# Substitutions in a minibinder against an FHA domain-containing protein

The target is an FHA domain-containing protein from Paenibacillus tyrfis.

Target sequence: MLLLKGDHIRLKDGRAVEVLDTWGIARCHAKVSFDDGSIALIISERDVAALISRPALERKKWGGGKRVN

Starting binder sequence: SSEEEEEEELEEEAEKLKKELKAMAREGLEIIDEKGEKGSPSFVETVREFLEEVLDEEEFEAIGNARLLLEKLKSLKNFAKDVIEMLKKELS

This is the structural model for those sequences.
Amino acid sequence: MLLLKGDHIRLKDGRAVEVLDTWGIARCHAKVSFDDGSIALIISERDVAALISRPALERKKWGGGKRVN
Amino acid sequence: SSEEEEEEELEEEAEKLKKELKAMAREGLEIIDEKGEKGSPSFVETVREFLEEVLDEEEFEAIGNARLLLEKLKSLKNFAKDVIEMLKKELS
């Protein structure tokens, strides 16, 4: 699965994480953070069970131009 | 032509980055060989797989566009720096 910065995902071991950064060609590697602040490296195709939410997609739904306070 | 000169410059820059990245990957693999037992087996093995992919020229050869390749290599340099810092923290 393609991962983006800011994605909230569930790993196959059941833990929820936030995607901090990604890189890949054949496989998507991701630096992720757990709720306790610890950080790990995962491989999307091996380790991800589901996408929980994608804030980047939600920002696109808001549409153009408006500045945030 | 200027288009041919631009492509040559991009290819030269990409080769420099590949050499830097391979050096970073070899450094990381040496750290794993020396201290890997100190870290979580799952984390250390995942980092090893990542660094071995950085050394695998066939993946970069799949990108035929020099400009796209250069963009991928620049982002890889940033990502790999973070991974190596994580590795050093885990194995310190």
């Amino acid at each position: 699965m393609l991962l983006l910065k800011g994605d909230h995902i569930r790993l196959k071991d059941g833990r929820a994480v936030e995607v901090l950064d990604t890189w890949g060609i054949a496989r998507c590697h991701a630096k992720v953070s757990f709720d306790d602040g610890s950080i790990a490296l995962i491989i999307s195709e091996r380790d991800v069970a589901a996408l929980i939410s994608r804030p980047a997609l939600e920002r696109k739904k808001w549409g153009g131009g408006k500045r945030v306070n | 032509s200027s288009e041919e000169e631009e492509e040559e410059e991009l290819e030269e820059e990409a080769e420099k980055l590949k050499k830097e990245l391979k050096a970073m990957a070899r450094e990381g693999l040496e750290i794993i060989d020396e201290k890997g037992e100190k870290g979580s087996p799952s984390f250390v093995e995942t980092v090893r797989e990542f660094l071995e992919e950085v050394l695998d020229e066939e993946e970069f050869e799949a990108i035929g566009n020099a400009r796209l390749l250069l963009e991928k290599l620049k982002s890889l340099k940033n990502f790999a720096k973070d991974v190596i810092e994580m590795l050093k923290k885990e194995l310190s």

All structures and binding effects described here are computed predictions, and none has been measured.

Trial 1. Changing the binder's Phe50 to Met and Phe79 to Glu is predicted to weaken binding greatly, with no reliable pose for the complex. In the starting design, both rings rest on the target's His29 and Leu41, and Phe79, on helix 4, also covers target residues Asp21, Thr22, Trp23 and Ala30. A carboxylate on that largely nonpolar patch, near Asp21, is probably costly, though Met50 may share the blame.

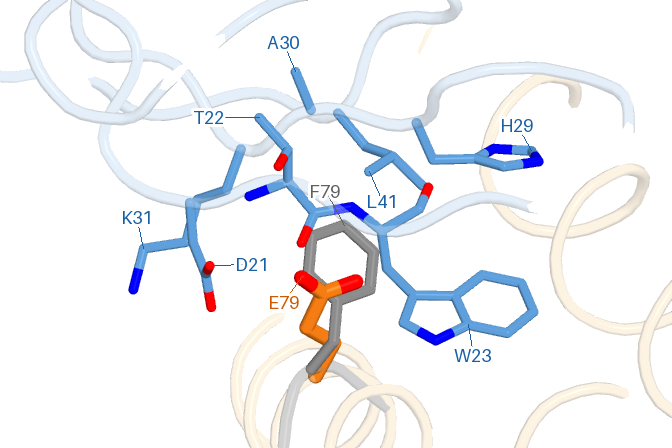
Phe79 to Glu, overlaid on the earlier pose near target Asp21, Trp23, His29 and Leu41, with the old side chain gray, the new one orange and target residues blue. The close-ups each come from a single predicted structure, whose polar contacts are dashed; the discussion ignores those that don't recur across predictions.

Trial 2. With Lys72 to Met, Ser75 to Tyr, Phe79 to Thr and Asp82 to Trp, all on the binder's helix 4, computed binding falls steeply and the pose becomes uncertain. Originally, Lys72 and Ser75 hydrogen-bond to the target's Trp23, Lys72 also bonds to the backbone of its Gly24, and Asp82 forms a salt bridge with its Lys31. These polar contacts are disturbed just as the broad ring at 79 disappears, so no single cause can be assigned.

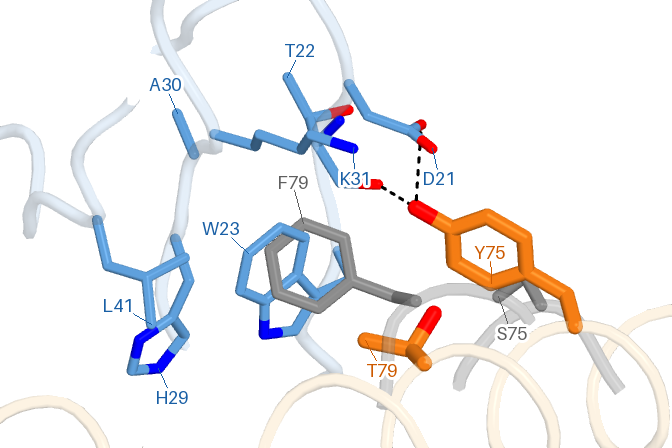
Phe79 to Thr and Ser75 to Tyr, with target Asp21, Trp23, His29 and Leu41.

Trial 3. Phe43 to Ile with Glu49 to Pro, on the binder's helix 2, is predicted to weaken binding severely, and no dependable complex emerges. Phe43 only grazes the target, but Glu49 forms salt bridges with the target's Arg27 and Arg46. Proline removes that charge and lacks the amide hydrogen a helix needs, making it the likelier culprit.

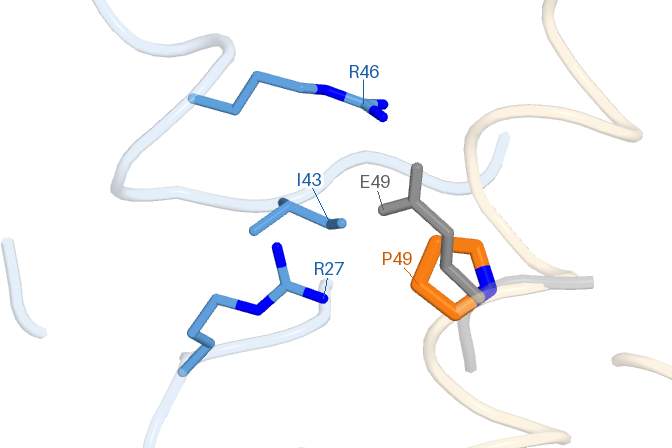
Glu49 to Pro, overlaid on the earlier pose beside target Arg27, Ile43 and Arg46.

Trial 4. Leu76 to Ala is predicted to strengthen binding, and this design becomes the current lead. Alanine still touches the target's Trp23 from helix 4, and the binder's Phe50 and Glu53 now reach that ring too. Phe50 leaves the target's Leu41, while Glu53 trades its salt bridge with target Arg27 for a hydrogen bond to the backbone of target Ile25. The smaller side chain seems to let the binder close more snugly around the tryptophan.

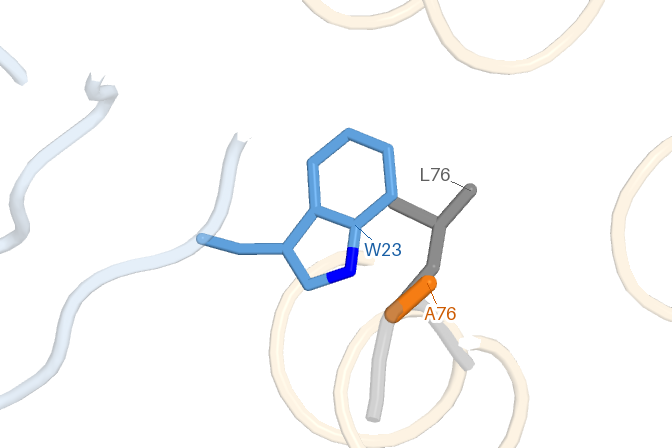
Leu76 to Ala beside target Trp23.

Trial 5. Computed binding drops sharply on changing Glu53 to Ile, and the binder has no convincing placement. In the current lead, this helix 2 glutamate lies against the target's Trp23 and hydrogen-bonds to its His29 and to the backbone of Ile25 and Ala26 in the adjoining target loop. Isoleucine can make none of those bonds, which suggests that a nonpolar side chain is insufficient here.

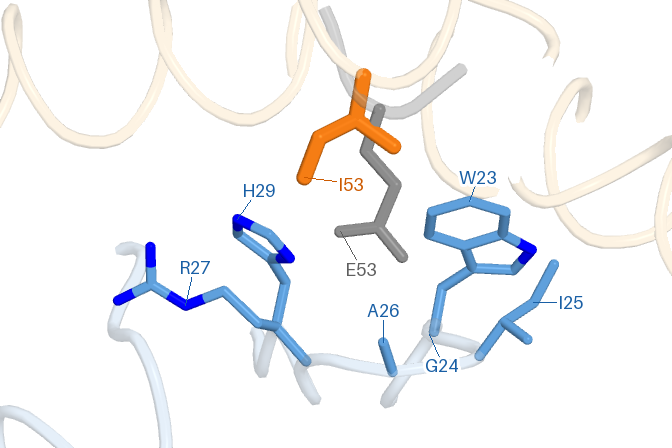
Glu53 to Ile, with target Trp23, Ile25, Ala26 and His29.

Trial 6. Ala76 to Val and Asp82 to Glu together bring a large fall in computed binding, without a trustworthy pose. Valine adds branched, helix-unfriendly bulk where alanine meets the target's Trp23. Glutamate keeps the charge that pairs with the target's Lys31, but its extra length could bring it nearer the like-charged Asp21. Either could be responsible.

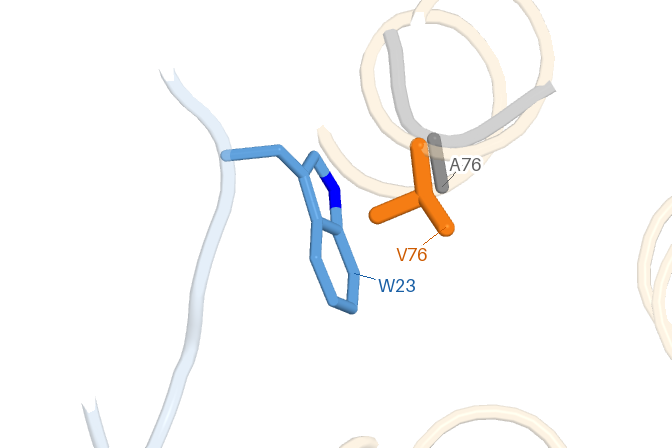
Ala76 to Val, overlaid on the earlier pose next to target Trp23.

Trial 7. Glu12 to Arg with Thr46 to Asn raises computed binding, and both are carried forward in the current lead. Position 12, on helix 1, has no lasting target contact in either form. On helix 2, Thr46 touched the target's Leu41, Ile42 and Ile43 and hydrogen-bonded to its Arg46. Asparagine gives up Ile42 but adds hydrogen bonds to the target's Leu41 backbone and Asp47. The binder's Val47 also settles on target Leu41, and Glu53 on target Ala26. An amide that both donates and accepts bonds plausibly suits this strand edge, although the effect of Asn46 is not isolated.

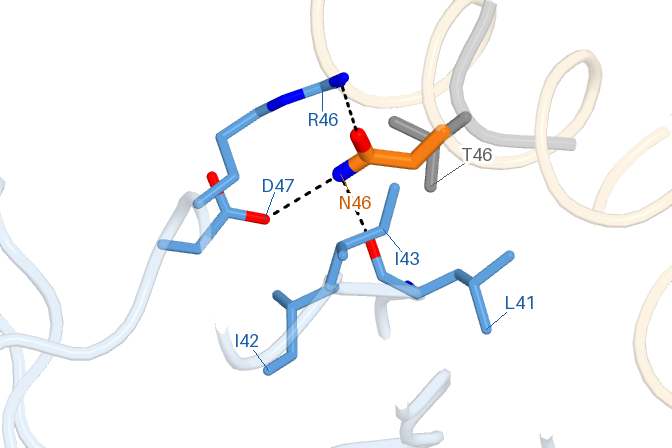
Thr46 to Asn, with target Leu41, Ile43, Arg46 and Asp47.

Trial 8. Val44 to Ile leaves computed binding essentially unchanged, and the current lead stands. Neither side chain keeps contact with the target from this helix 2 position, so the added carbon apparently has little to act on.

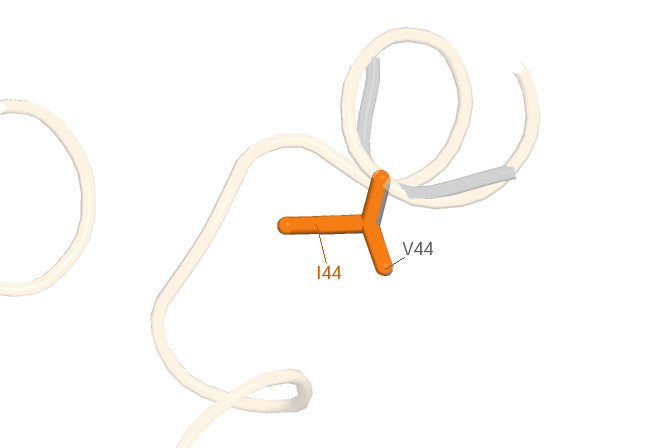
Val44 to Ile, with no target residue near enough to be drawn.

Trial 9. The combination of Phe43 to Leu, Glu45 to Pro, Glu53 to Tyr and Lys72 to His is predicted to weaken binding. Tyr53 lies against the target's Trp23, Arg27 and His29 and bonds to the Arg27 backbone, but loses glutamate's hydrogen bonds. His72 retains lysine's packing on target Trp23 and Ile25 without its bonds to Trp23 and Gly24. Leu43 loses target Leu41, and Pro45 stays clear of the target, while the binder's Asn46 loses its bond to target Asp47. New contacts from the binder's Glu59 to the target loop seem too little to compensate.

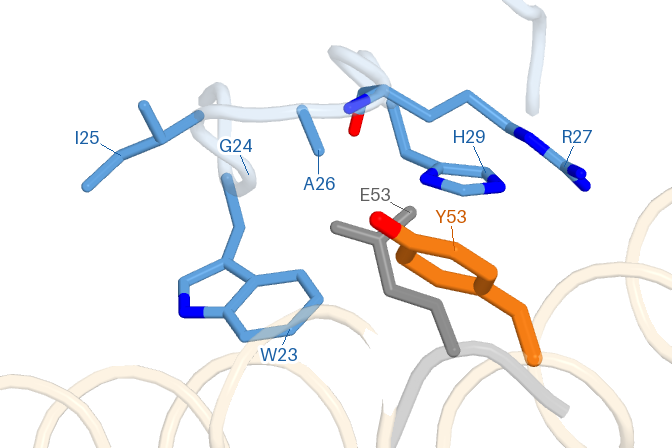
Glu53 to Tyr, with target Trp23, Arg27 and His29.

Trial 10. Computed binding goes far down with Glu53 to Met, Phe60 to Tyr, Lys72 to Phe and Ser75 to Val, and no pose is well defined. In the current lead, all of these binder positions touch the target's Trp23, with Phe60 on helix 3 also meeting Ile25. The substitutions at 53, 72 and 75 strip out hydrogen-bonding groups, a plausible explanation that cannot be narrowed further.

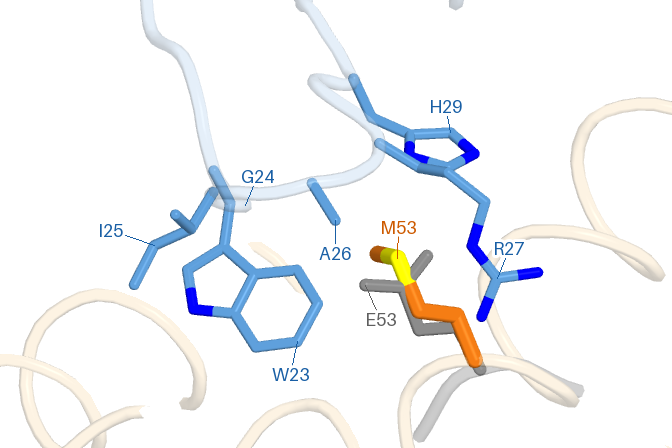
Glu53 to Met, with target Trp23, Ile25, Ala26 and His29.

Trial 11. Ile63 to Leu and Phe79 to Gln are predicted to weaken binding drastically, leaving the complex unresolved. The binder's Ile63, in a loop, only brushes the target's Ile25, so suspicion falls on position 79. Like glutamate and threonine, glutamine cannot supply a flat nonpolar face for the target's strands, though each of these was tried alongside other substitutions.

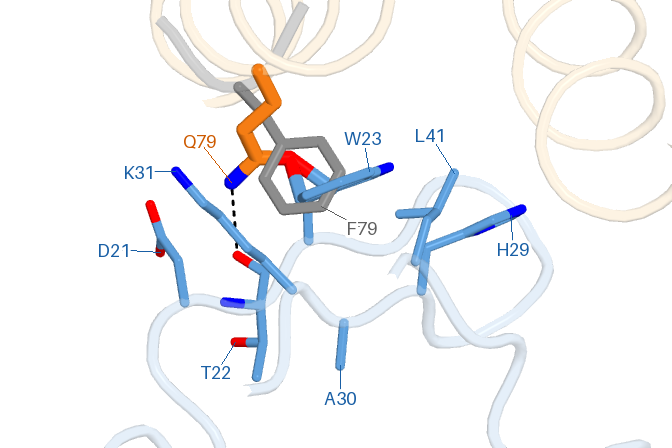
Phe79 to Gln, with target Asp21, Trp23, His29 and Leu41.

Trial 12. A large loss in computed binding follows Phe50 to Ile, Ser75 to Leu, Asp82 to Glu and Val83 to Arg, with no credible pose. The binder gives up the ring lying on the target's Trp23 and His29, along with serine's hydrogen bond to Trp23, and lengthens the partner of target Lys31. Arginine also puts a charge where valine touched the target's Leu41. Any of these could contribute.

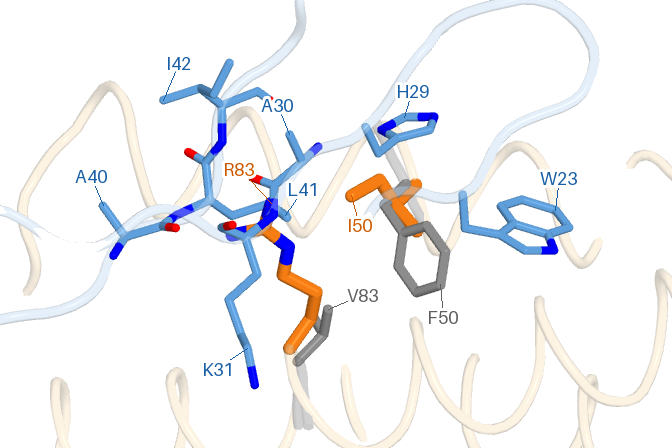
Phe50 to Ile and Val83 to Arg, overlaid on the earlier pose with target Trp23, His29, Lys31 and Leu41.

Trial 13. Lys72 to Gln lowers computed binding. Glutamine keeps the backbone hydrogen bond with the target's Trp23 and adds another bond to that residue, but the binder's Ser75 loses its own. Lysine's packing on target Trp23 and Ile25 and its bond to the Gly24 backbone also go. The position appears to benefit from both a nonpolar stem and a donor at the tip.

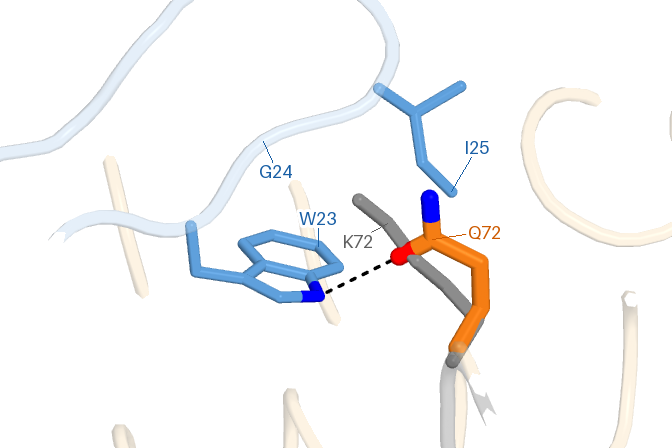
Lys72 to Gln, with target Trp23, Gly24 and Ile25.

Trial 14. Val54 to Leu, Phe60 to Asn, Lys72 to His and Val83 to Phe are together predicted to weaken binding greatly. Leu54 touches the target's Trp23 as valine did, and Phe83 extends from target Leu41 to Lys31 and Ala40. However, Asn60 abandons the ring's contacts with target Trp23 and Ile25, His72 misses the bond to target Gly24, and the binder's Phe43 and Val47 come off Leu41. Uncovering the tryptophan and isoleucine probably accounts for part of the loss.

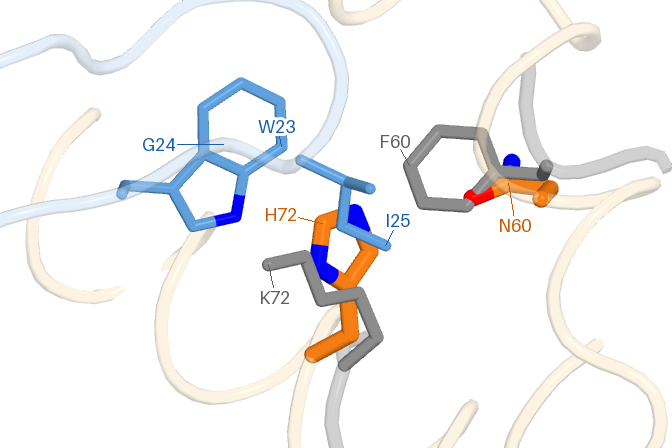
Lys72 to His and Phe60 to Asn, with target Trp23, Gly24 and Ile25.

Trial 15. Computed binding goes up with Glu15 to Ala, Lys38 to Arg, Glu45 to Ser and Glu59 to Val, and the current lead takes on all four. Positions 15 and 38, on helix 1, stay off the target, and position 45 just skims the target's Arg46 before and after. On helix 3, valine replaces glutamate against the target's Ile25, a better chemical match. The binder's Ile63 now rests on Ile25 too, and Glu53 gains a bond to the backbone of target Arg27. Val59 is a plausible contributor, but the credit belongs to the group.

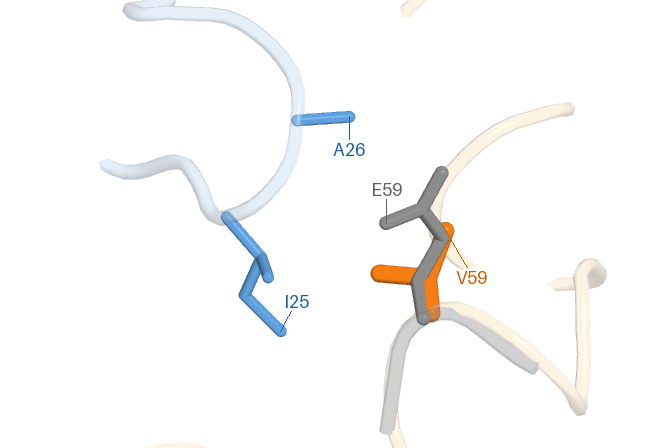
Glu59 to Val, with target Ile25 and Ala26.

Trial 16. Glu53 to Lys is predicted to weaken binding very substantially, and the pose is no longer reliable. The glutamate had been bonding to the target's His29 and to the backbone of its Ile25, Ala26 and Arg27. Lysine cannot accept hydrogen bonds and brings a positive charge near Arg27. Together with the isoleucine result, this suggests that the loop needs an acceptor.

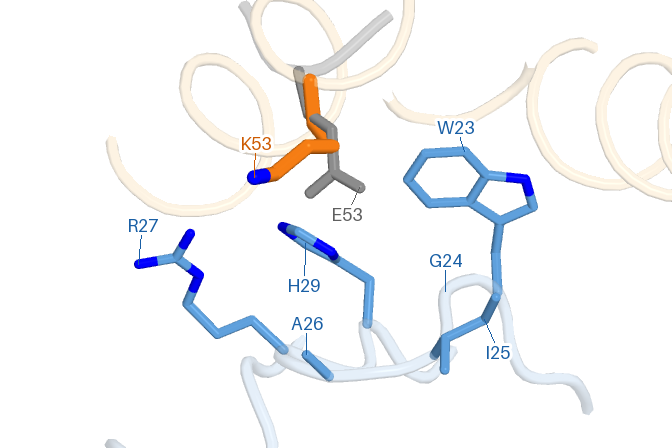
Glu53 to Lys, with target Ile25, Ala26, Arg27 and His29.

Trial 17. With Lys72 to Arg, computed binding goes down. Arginine preserves the charge and the hydrogen bonds to the target's Trp23 and Gly24, but no longer lies against Trp23 and Ile25. The binder's Glu53 also loses its bond to the backbone of target Arg27. As with glutamine, lost packing may be what matters.

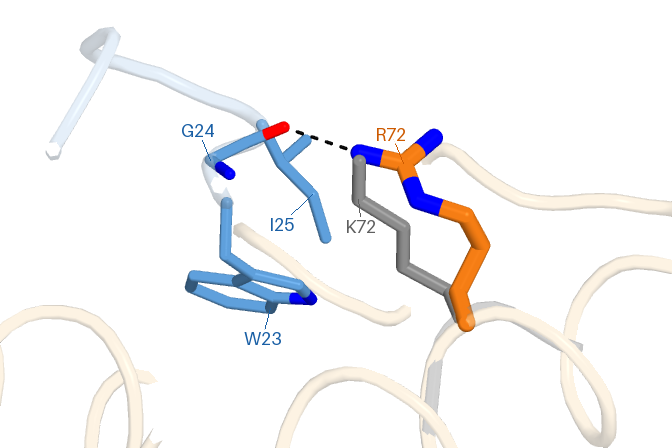
Lys72 to Arg, with target Trp23, Gly24 and Ile25.

Trial 18. Ile63 to Val with Lys72 to Ile sends computed binding sharply down. The shorter Val63 hardly reaches the target's Ile25. Ile72 keeps the packing on target Trp23 and Ile25 and the backbone bond with Trp23, but has no donor for Gly24. The binder's Glu53 also loses its packing on target Ala26 and its bond to Arg27. The hold on the whole loop seems to loosen, though the two substitutions cannot be separated.

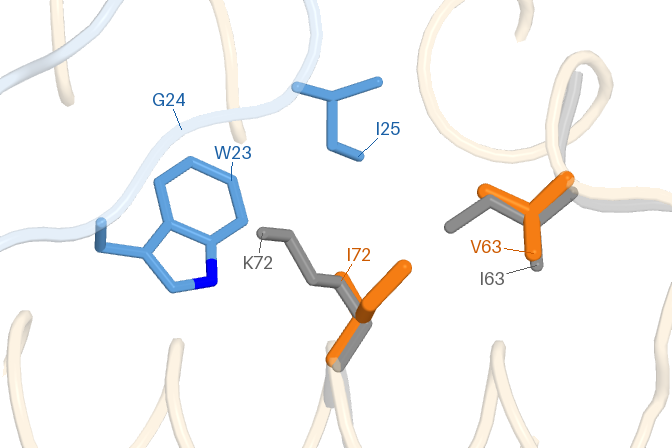
Lys72 to Ile and Ile63 to Val, with target Trp23, Gly24 and Ile25.

The best design overall comes from trial 15. It carries Glu12 to Arg, Glu15 to Ala, Lys38 to Arg, Glu45 to Ser, Thr46 to Asn, Glu59 to Val and Leu76 to Ala. It is predicted to bind far more strongly than the starting design, with a confidently modelled interface.

Final binder sequence: SSEEEEEEELEREAAKLKKELKAMAREGLEIIDEKGERGSPSFVSNVREFLEEVLDEEVFEAIGNARLLLEKLKSAKNFAKDVIEMLKKELS

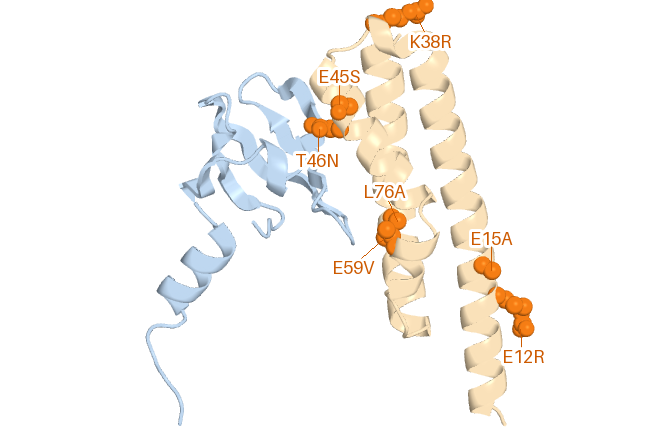
The whole final complex, with the target pale blue, the binder pale orange and side chains that differ from the start as orange spheres.

The predictions favor a binder that encloses the target's Trp23 and Ile25 with nonpolar side chains at Phe50, Val54, Val59, Phe60 and Ile63, leaving room with a small alanine at 76. The adjoining target loop calls for specific polar partners. Binder Glu53 accepts hydrogen bonds from its backbone, while Lys72 both packs against it and bonds to Gly24, a combination no tested replacement reproduces. Binder Ser75 adds a hydrogen bond to Trp23.

Across the target's strands, the favored designs keep a broad aromatic ring at binder position 79 and cover target Leu41 with Phe43, Val47, Val83 and Met86. At the rim, binder Asn46 bonds to the target's Leu41 backbone, Arg46 and Asp47, while Glu49 and Asp82 pair with target Arg46 and Lys31.

The clearest things to avoid, on these predictions, are a nonpolar or positive side chain at binder position 53 and replacement of Lys72, even by arginine. Polar residues at 60 or 79, bulk at 76 and proline in helix 2 also look unfavorable, although that evidence comes mostly from combined substitutions.